# Minibinder design review: an HTH arsR-type domain-containing protein from Micrococcaceae

Target sequence: MPLSLVLHCLLFQTRRLGGECSRTFKPTFRAIDNGKQLAADITAARDRWKDSIKARRDAAAWKIADLLARQPVVNAQLLESRLGLAPATIWRQMQVLEDAGVVQGFDKFKRGRHWRSDEILKALDAFADRSGSPH

Starting binder: DEEEEEEDDDEELERLIWILSEIRDMLEFLTIVIAQGTSPSTARSAAKKAQKQLAKVDKKVLDSPRARRIIQAFKDMFEAAAE

All structures and outcomes here are computed rather than measured, and real binding may differ.

## 1. Binder positions 14, 20 and 74

Predicted effect on affinity of glutamate 14 to asparagine, leucine 20 to isoleucine and phenylalanine 74 to tyrosine: detrimental. The pose shifts, and Asn14 trades a salt bridge with target Arg111 for packing and a hydrogen bond to the backbone of target Val73. Ile20 leaves target Pro72 and Leu124, and Tyr74 also loses that leucine. Thinner hydrophobic packing may explain the decline.

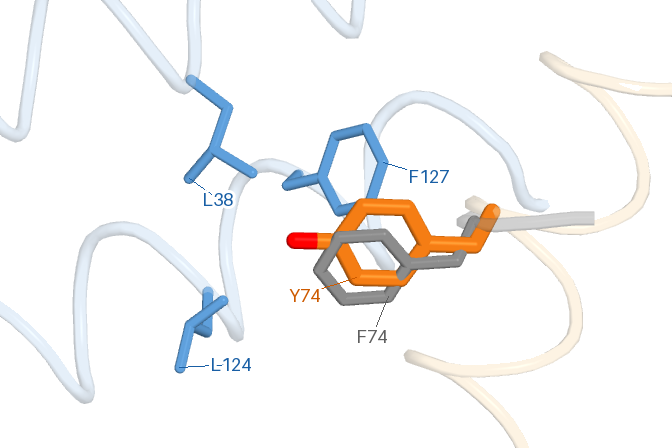
Phenylalanine 74 to tyrosine near target Leu38, Leu124 and Phe127, with the old side chain gray, the new one orange and target residues blue. In every panel, a dashed line is a polar contact in that particular model; the discussion ignores those that don't recur across predictions.

## 2. Binder positions 18 and 74

The variant with tryptophan 18 to tyrosine and phenylalanine 74 to tyrosine is expected to bind about as strongly as the baseline, which stays. Neither residue at 18 holds the target. In a shifted pose, Tyr74 keeps target Leu38 and Phe127 but again loses Leu124. Its added hydroxyl seems tolerable, so the previous decline more likely involves position 14 or 20.

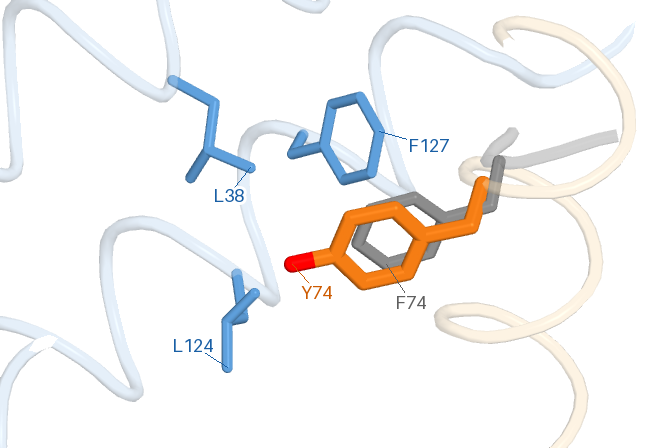
Phenylalanine 74 to tyrosine, with target Leu38, Leu124 and Phe127.

## 3. Binder positions 18, 38 and 73

With tryptophan 18 to glutamine, threonine 38 to valine and alanine 73 to phenylalanine, the binder is predicted to bind far less tightly. No reliable complex emerges. Only Ala73, in helix 3, had a stable contact to lose, against target Phe127. A ring may not fit where a methyl group sat, though that substitution is not isolated.

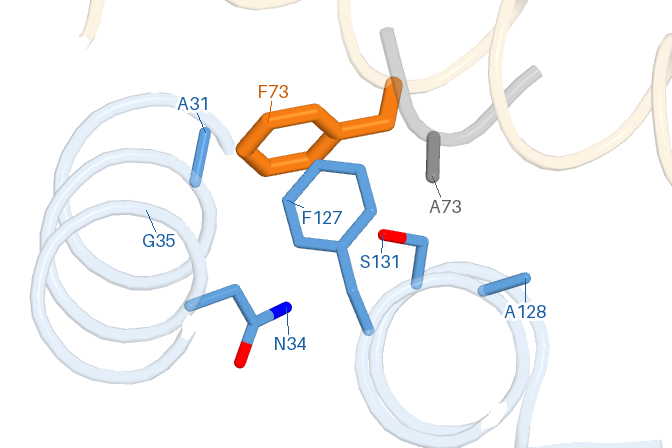
Alanine 73 to phenylalanine, with target Ala31, Gly35, Phe127 and Ser131.

## 4. Binder positions 13, 21 and 24

If leucine 13 to glutamate, serine 21 to glutamate and arginine 24 to methionine are introduced, modelled binding is comparable, and the baseline stands. As the pose shifts, Glu21 forms a salt bridge with target Arg82. Met24 removes a positive charge near target Arg70 and Arg82 and rests on target Leu124. Glu13 gives up packing on target Val73, perhaps cancelling those gains.

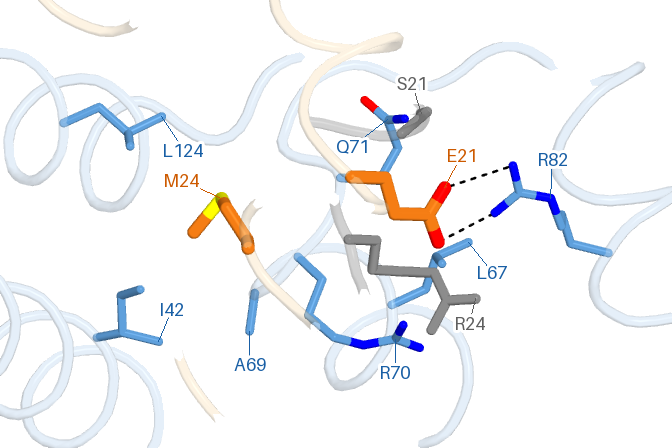
Arginine 24 to methionine and serine 21 to glutamate near target Arg70, Arg82 and Leu124, with the old binder overlaid on the new pose.

## 5. Binder positions 38, 69 and 73

For threonine 38 to isoleucine, arginine 69 to tyrosine and alanine 73 to leucine, predicted binding worsens sharply. The binder cannot be placed with confidence. Tyrosine lacks the charge that paired Arg69 with target Asp129, and leucine adds bulk where Ala73 met target Phe127. Either could contribute, as could the loop substitution at 38.

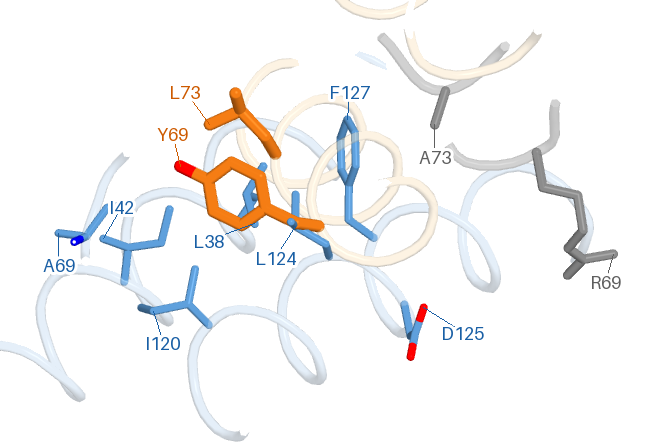
Alanine 73 to leucine and arginine 69 to tyrosine, overlaid on the earlier pose near target Leu124, Asp125 and Phe127.

## 6. Binder positions 18 and 77

The variant with tryptophan 18 to serine and methionine 77 to glutamate is a weaker binder than the baseline in the prediction. Position 18 still has no stable partner. Met77 lay against target Gly35, whereas Glu77 hydrogen-bonds to target Asn34 and meets target Ala31 and Phe127. The pose moves, and binder Ala80 leaves target Thr28 and Ile32. A charge may suit this largely nonpolar surface poorly.

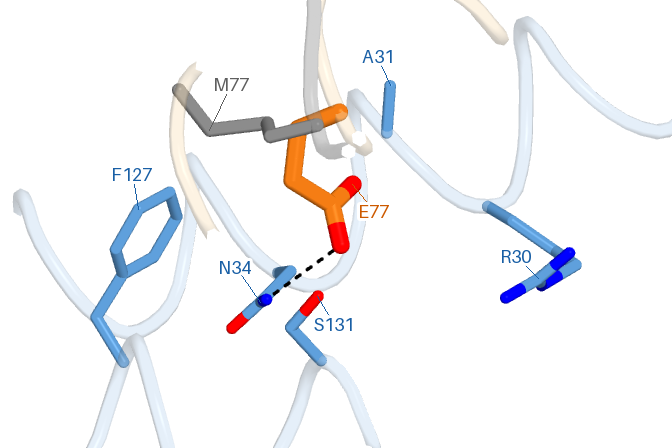
Methionine 77 to glutamate near target Ala31, Asn34 and Phe127, with the old binder overlaid on the new pose.

## 7. Binder positions 20, 33 and 74

Expected effect on affinity of leucine 20 to methionine, valine 33 to leucine and phenylalanine 74 to threonine: detrimental. The binder shifts, with Met20 keeping target Pro72 but losing target Leu124. Thr74 only grazes target Phe127 and seems too short to replace a ring that also reached target Leu38 and Leu124. Position 33 stays off the interface.

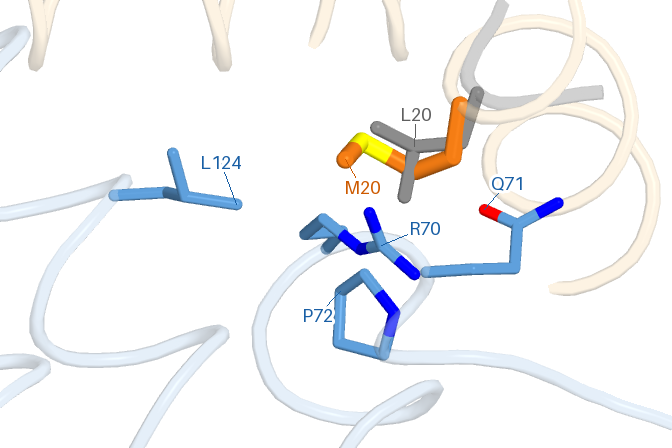
Leucine 20 to methionine, with target Arg70, Gln71, Pro72 and Leu124.

## 8. Binder positions 31 and 81

The variant with threonine 31 to isoleucine and alanine 81 to phenylalanine is predicted to bind more strongly, and becomes the baseline. Both original residues only brushed the target. Now Ile31 packs against target Ile42 and Ala69, and Phe81 against target Ile32. Larger nonpolar side chains plausibly close gaps here, outweighing binder Leu13's lost contact with target Val73. Their separate contributions are unknown.

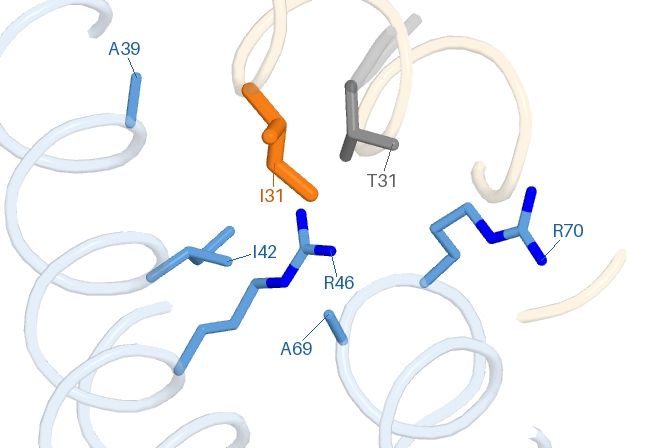
Threonine 31 to isoleucine, with target Ala39, Ile42, Ala69 and Arg70.

## 9. Binder positions 27, 29 and 33

With leucine 27 to proline, phenylalanine 29 to glutamine and valine 33 to threonine, the modelled binder appears to bind less tightly. Pro27 loses leucine's packing on target Arg70, while positions 29 and 33 have no lasting contacts before or after. Proline lacks a backbone amide hydrogen and may distort helix 1. The pose shifts, and a new salt bridge from binder Asp25 to target Arg70 apparently fails to compensate.

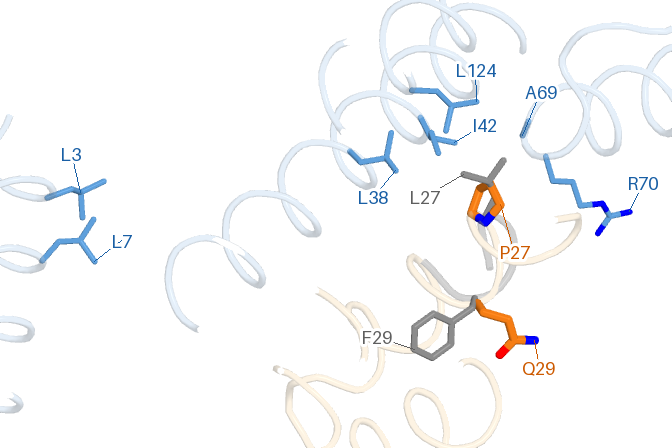
Leucine 27 to proline and phenylalanine 29 to glutamine, with target Leu38, Ile42 and Arg70.

## 10. Binder positions 32, 73 and 74

If isoleucine 32 to asparagine, alanine 73 to tryptophan and phenylalanine 74 to methionine are introduced, predicted binding is far poorer. There is no trustworthy pose to inspect. Ile32 had no stable contact, but Ala73 and Phe74 both rested on target Phe127. Enlarging one while removing the other's ring may spoil that fit.

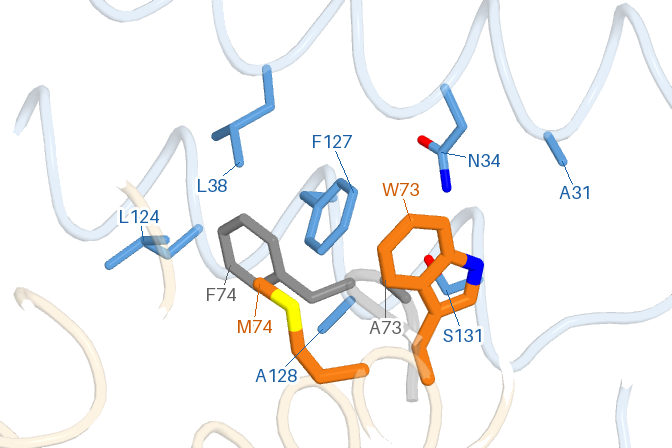
Alanine 73 to tryptophan and phenylalanine 74 to methionine, with target Leu38, Leu124 and Phe127.

## 11. Binder positions 27 and 69

For leucine 27 to tryptophan and arginine 69 to phenylalanine, computed binding worsens. Trp27 keeps target Arg70 and adds target Leu38, Ile42 and Leu124. Phe69 exchanges the salt bridge with target Asp129 for packing on the target's tail, Ser133 to His135. The pose shifts, and binder Leu30 leaves target Gly35. The extra packing may not repay these losses.

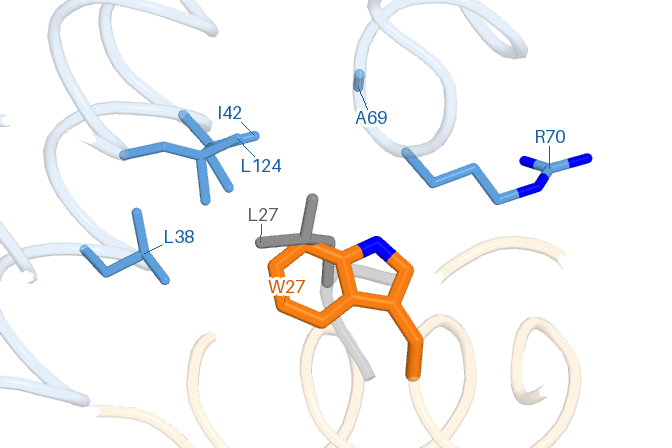
Leucine 27 to tryptophan near target Leu38, Ile42, Arg70 and Leu124, with the old binder overlaid on the new pose.

## 12. Binder positions 5, 14 and 17

The variant with glutamate 5 to alanine, glutamate 14 to lysine and isoleucine 17 to methionine is a stronger predicted binder, and replaces the baseline. Position 5 stays out of contact. Glu14 had no stable partner in the outgoing baseline, whereas Lys14 forms a salt bridge with target Asp107 and lies against target His114.

Met17 retains the backbone hydrogen bond to target Gln71 and packing on target Val73, and extends to target Val74, Asn75, Leu78 and His114. The shifted pose also brings binder Asp10 and Leu13 onto target Phe106. Complementary charge and methionine's flexible reach may both help.

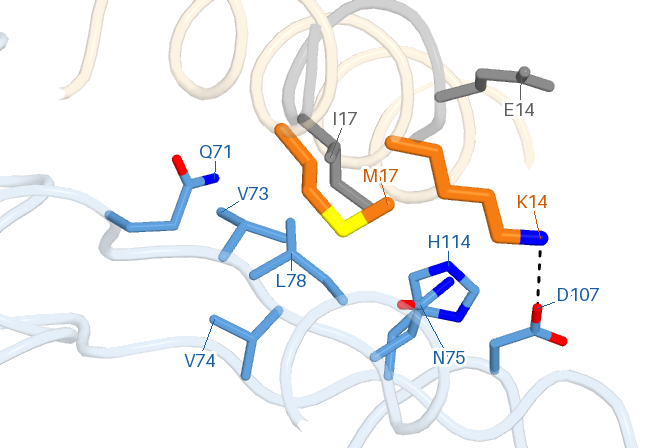
Isoleucine 17 to methionine and glutamate 14 to lysine, with target Val73, Leu78, Asp107 and His114.

## 13. Binder positions 10, 20 and 27

Predicted effect on affinity of aspartate 10 to glutamate, leucine 20 to asparagine and leucine 27 to isoleucine: detrimental. Glu10 keeps target Phe106, and Ile27 gains packing on target Ile42 and Arg70. Polar Asn20, however, leaves target Pro72 and only skims target Arg82. That may loosen helix 1, since binder Met17 loses target Leu78 and binder Ser21 loses its backbone hydrogen bond with target Gln71.

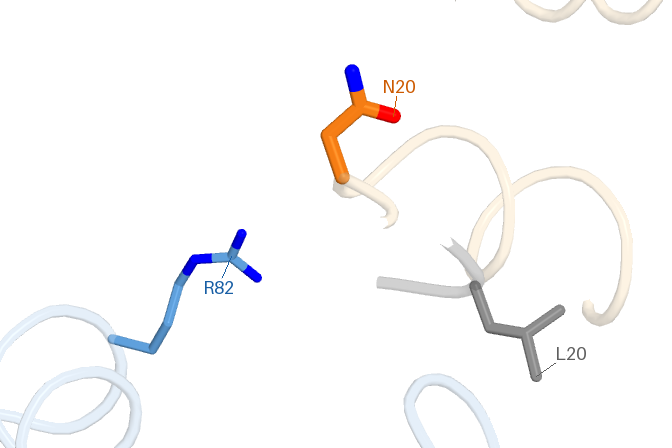
Leucine 20 to asparagine near target Arg82, with the old binder overlaid on the new pose.

## 14. Binder positions 20 and 83

The variant with leucine 20 to phenylalanine and glutamate 83 to alanine is predicted to bind about as strongly, leaving the baseline unchanged. Phe20 keeps target Pro72 and reaches target Leu124, suggesting room for a ring. Ala83 drops only a marginal contact with target Thr28. Binder Asp10 now lies near target Asp107, and repulsion could offset the added packing.

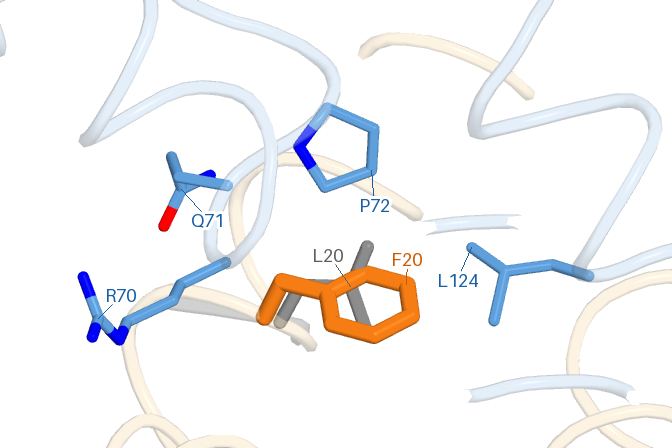
Leucine 20 to phenylalanine, with target Arg70, Gln71, Pro72 and Leu124.

## 15. Binder positions 24, 72 and 73

With arginine 24 to glutamine, glutamine 72 to methionine and alanine 73 to tryptophan, the binder is expected to bind far less tightly. Gln24 replaces a like-charge encounter with target Arg82 by a hydrogen bond, and Met72 loses only a glancing contact. Trp73 still meets target Phe127, but binder Ile70 loses target Leu124 and binder Phe74 loses target Leu38. The large ring may prop helix 3 away from the surface.

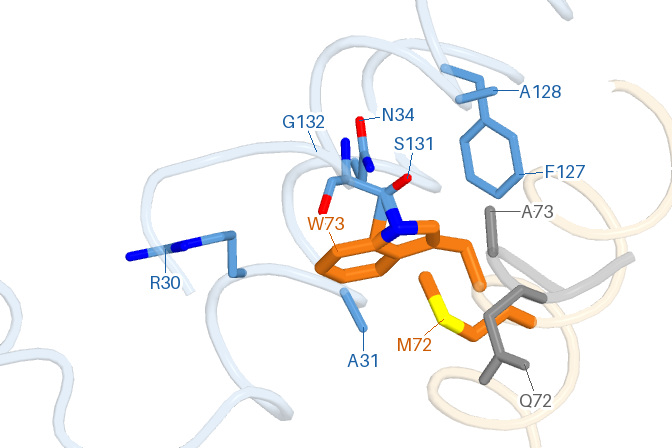
Alanine 73 to tryptophan and glutamine 72 to methionine, with target Ala31, Phe127 and Ser131.

## 16. Binder positions 10, 34 and 83

If aspartate 10 to threonine, isoleucine 34 to glutamate and glutamate 83 to glutamine are introduced, binding is expected to be better, and all three are kept. Thr10 stays on target Phe106, and Gln83 still just brushes target Thr28. Glu34 rests on target Ala39, where isoleucine met target Gly35 and Lys36, and binder Leu20 regains target Leu124. Removing a negative charge near target Asp107 may help, but the contacts offer no clear explanation.

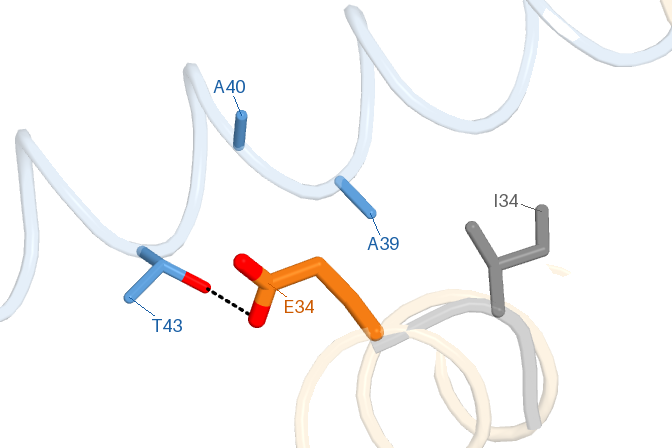
Isoleucine 34 to glutamate near target Ala39, Ala40 and Thr43, with the old binder overlaid on the new pose.

## What this target wants from a binder

The best design combines the substitutions of variants 8, 12 and 16. Its interface is modelled with confidence, and its predicted binding is far better than the starting binder's.

Final binder: DEEEAEEDDTEELKRLMWILSEIRDMLEFLIIVEAQGTSPSTARSAAKKAQKQLAKVDKKVLDSPRARRIIQAFKDMFEAFAQ

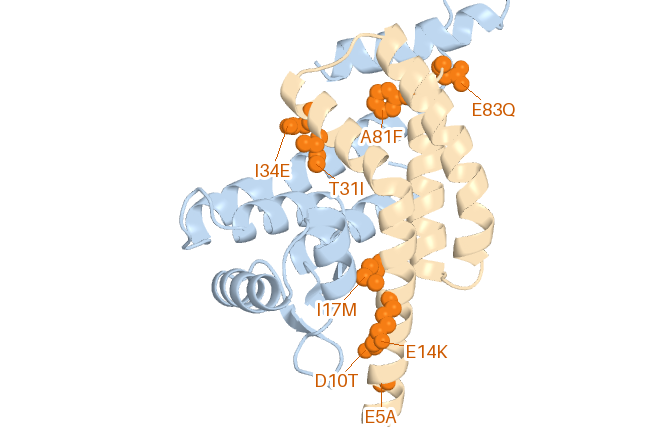
The final complex, with the target pale blue, the binder pale orange and side chains that differ from the start as orange spheres.

Along binder helix 1, the predictions favor a long, flexible side chain at 17 for target Val73 and Leu78, and a positive charge at 14 for target Asp107. Thr10 and Leu13 cover target Phe106. Leucine or phenylalanine at 20 spans target Pro72 and Leu124, and isoleucine at 31 suits target Ile42. Leu27 packs against target Arg70, which also forms a salt bridge with binder Glu28.

Along helix 3, they favor alanine at 73 against target Phe127, beside an aromatic ring at 74 for target Leu38 and Phe127. Nonpolar Ile70, Met77 and Phe81 cover target Leu124, Gly35 and Ile32, respectively. Binder Arg66 and Asp76 add polar links to target Asp125 and Ser131.

Above all, the predictions discourage bulk at binder position 73, since every variant enlarging it fares far worse. They also disfavor asparagine at 20, proline at 27, threonine at 74, glutamate at 77 and aromatic replacements for Arg69. Because substitutions always come in combination, each of these preferences remains an inference.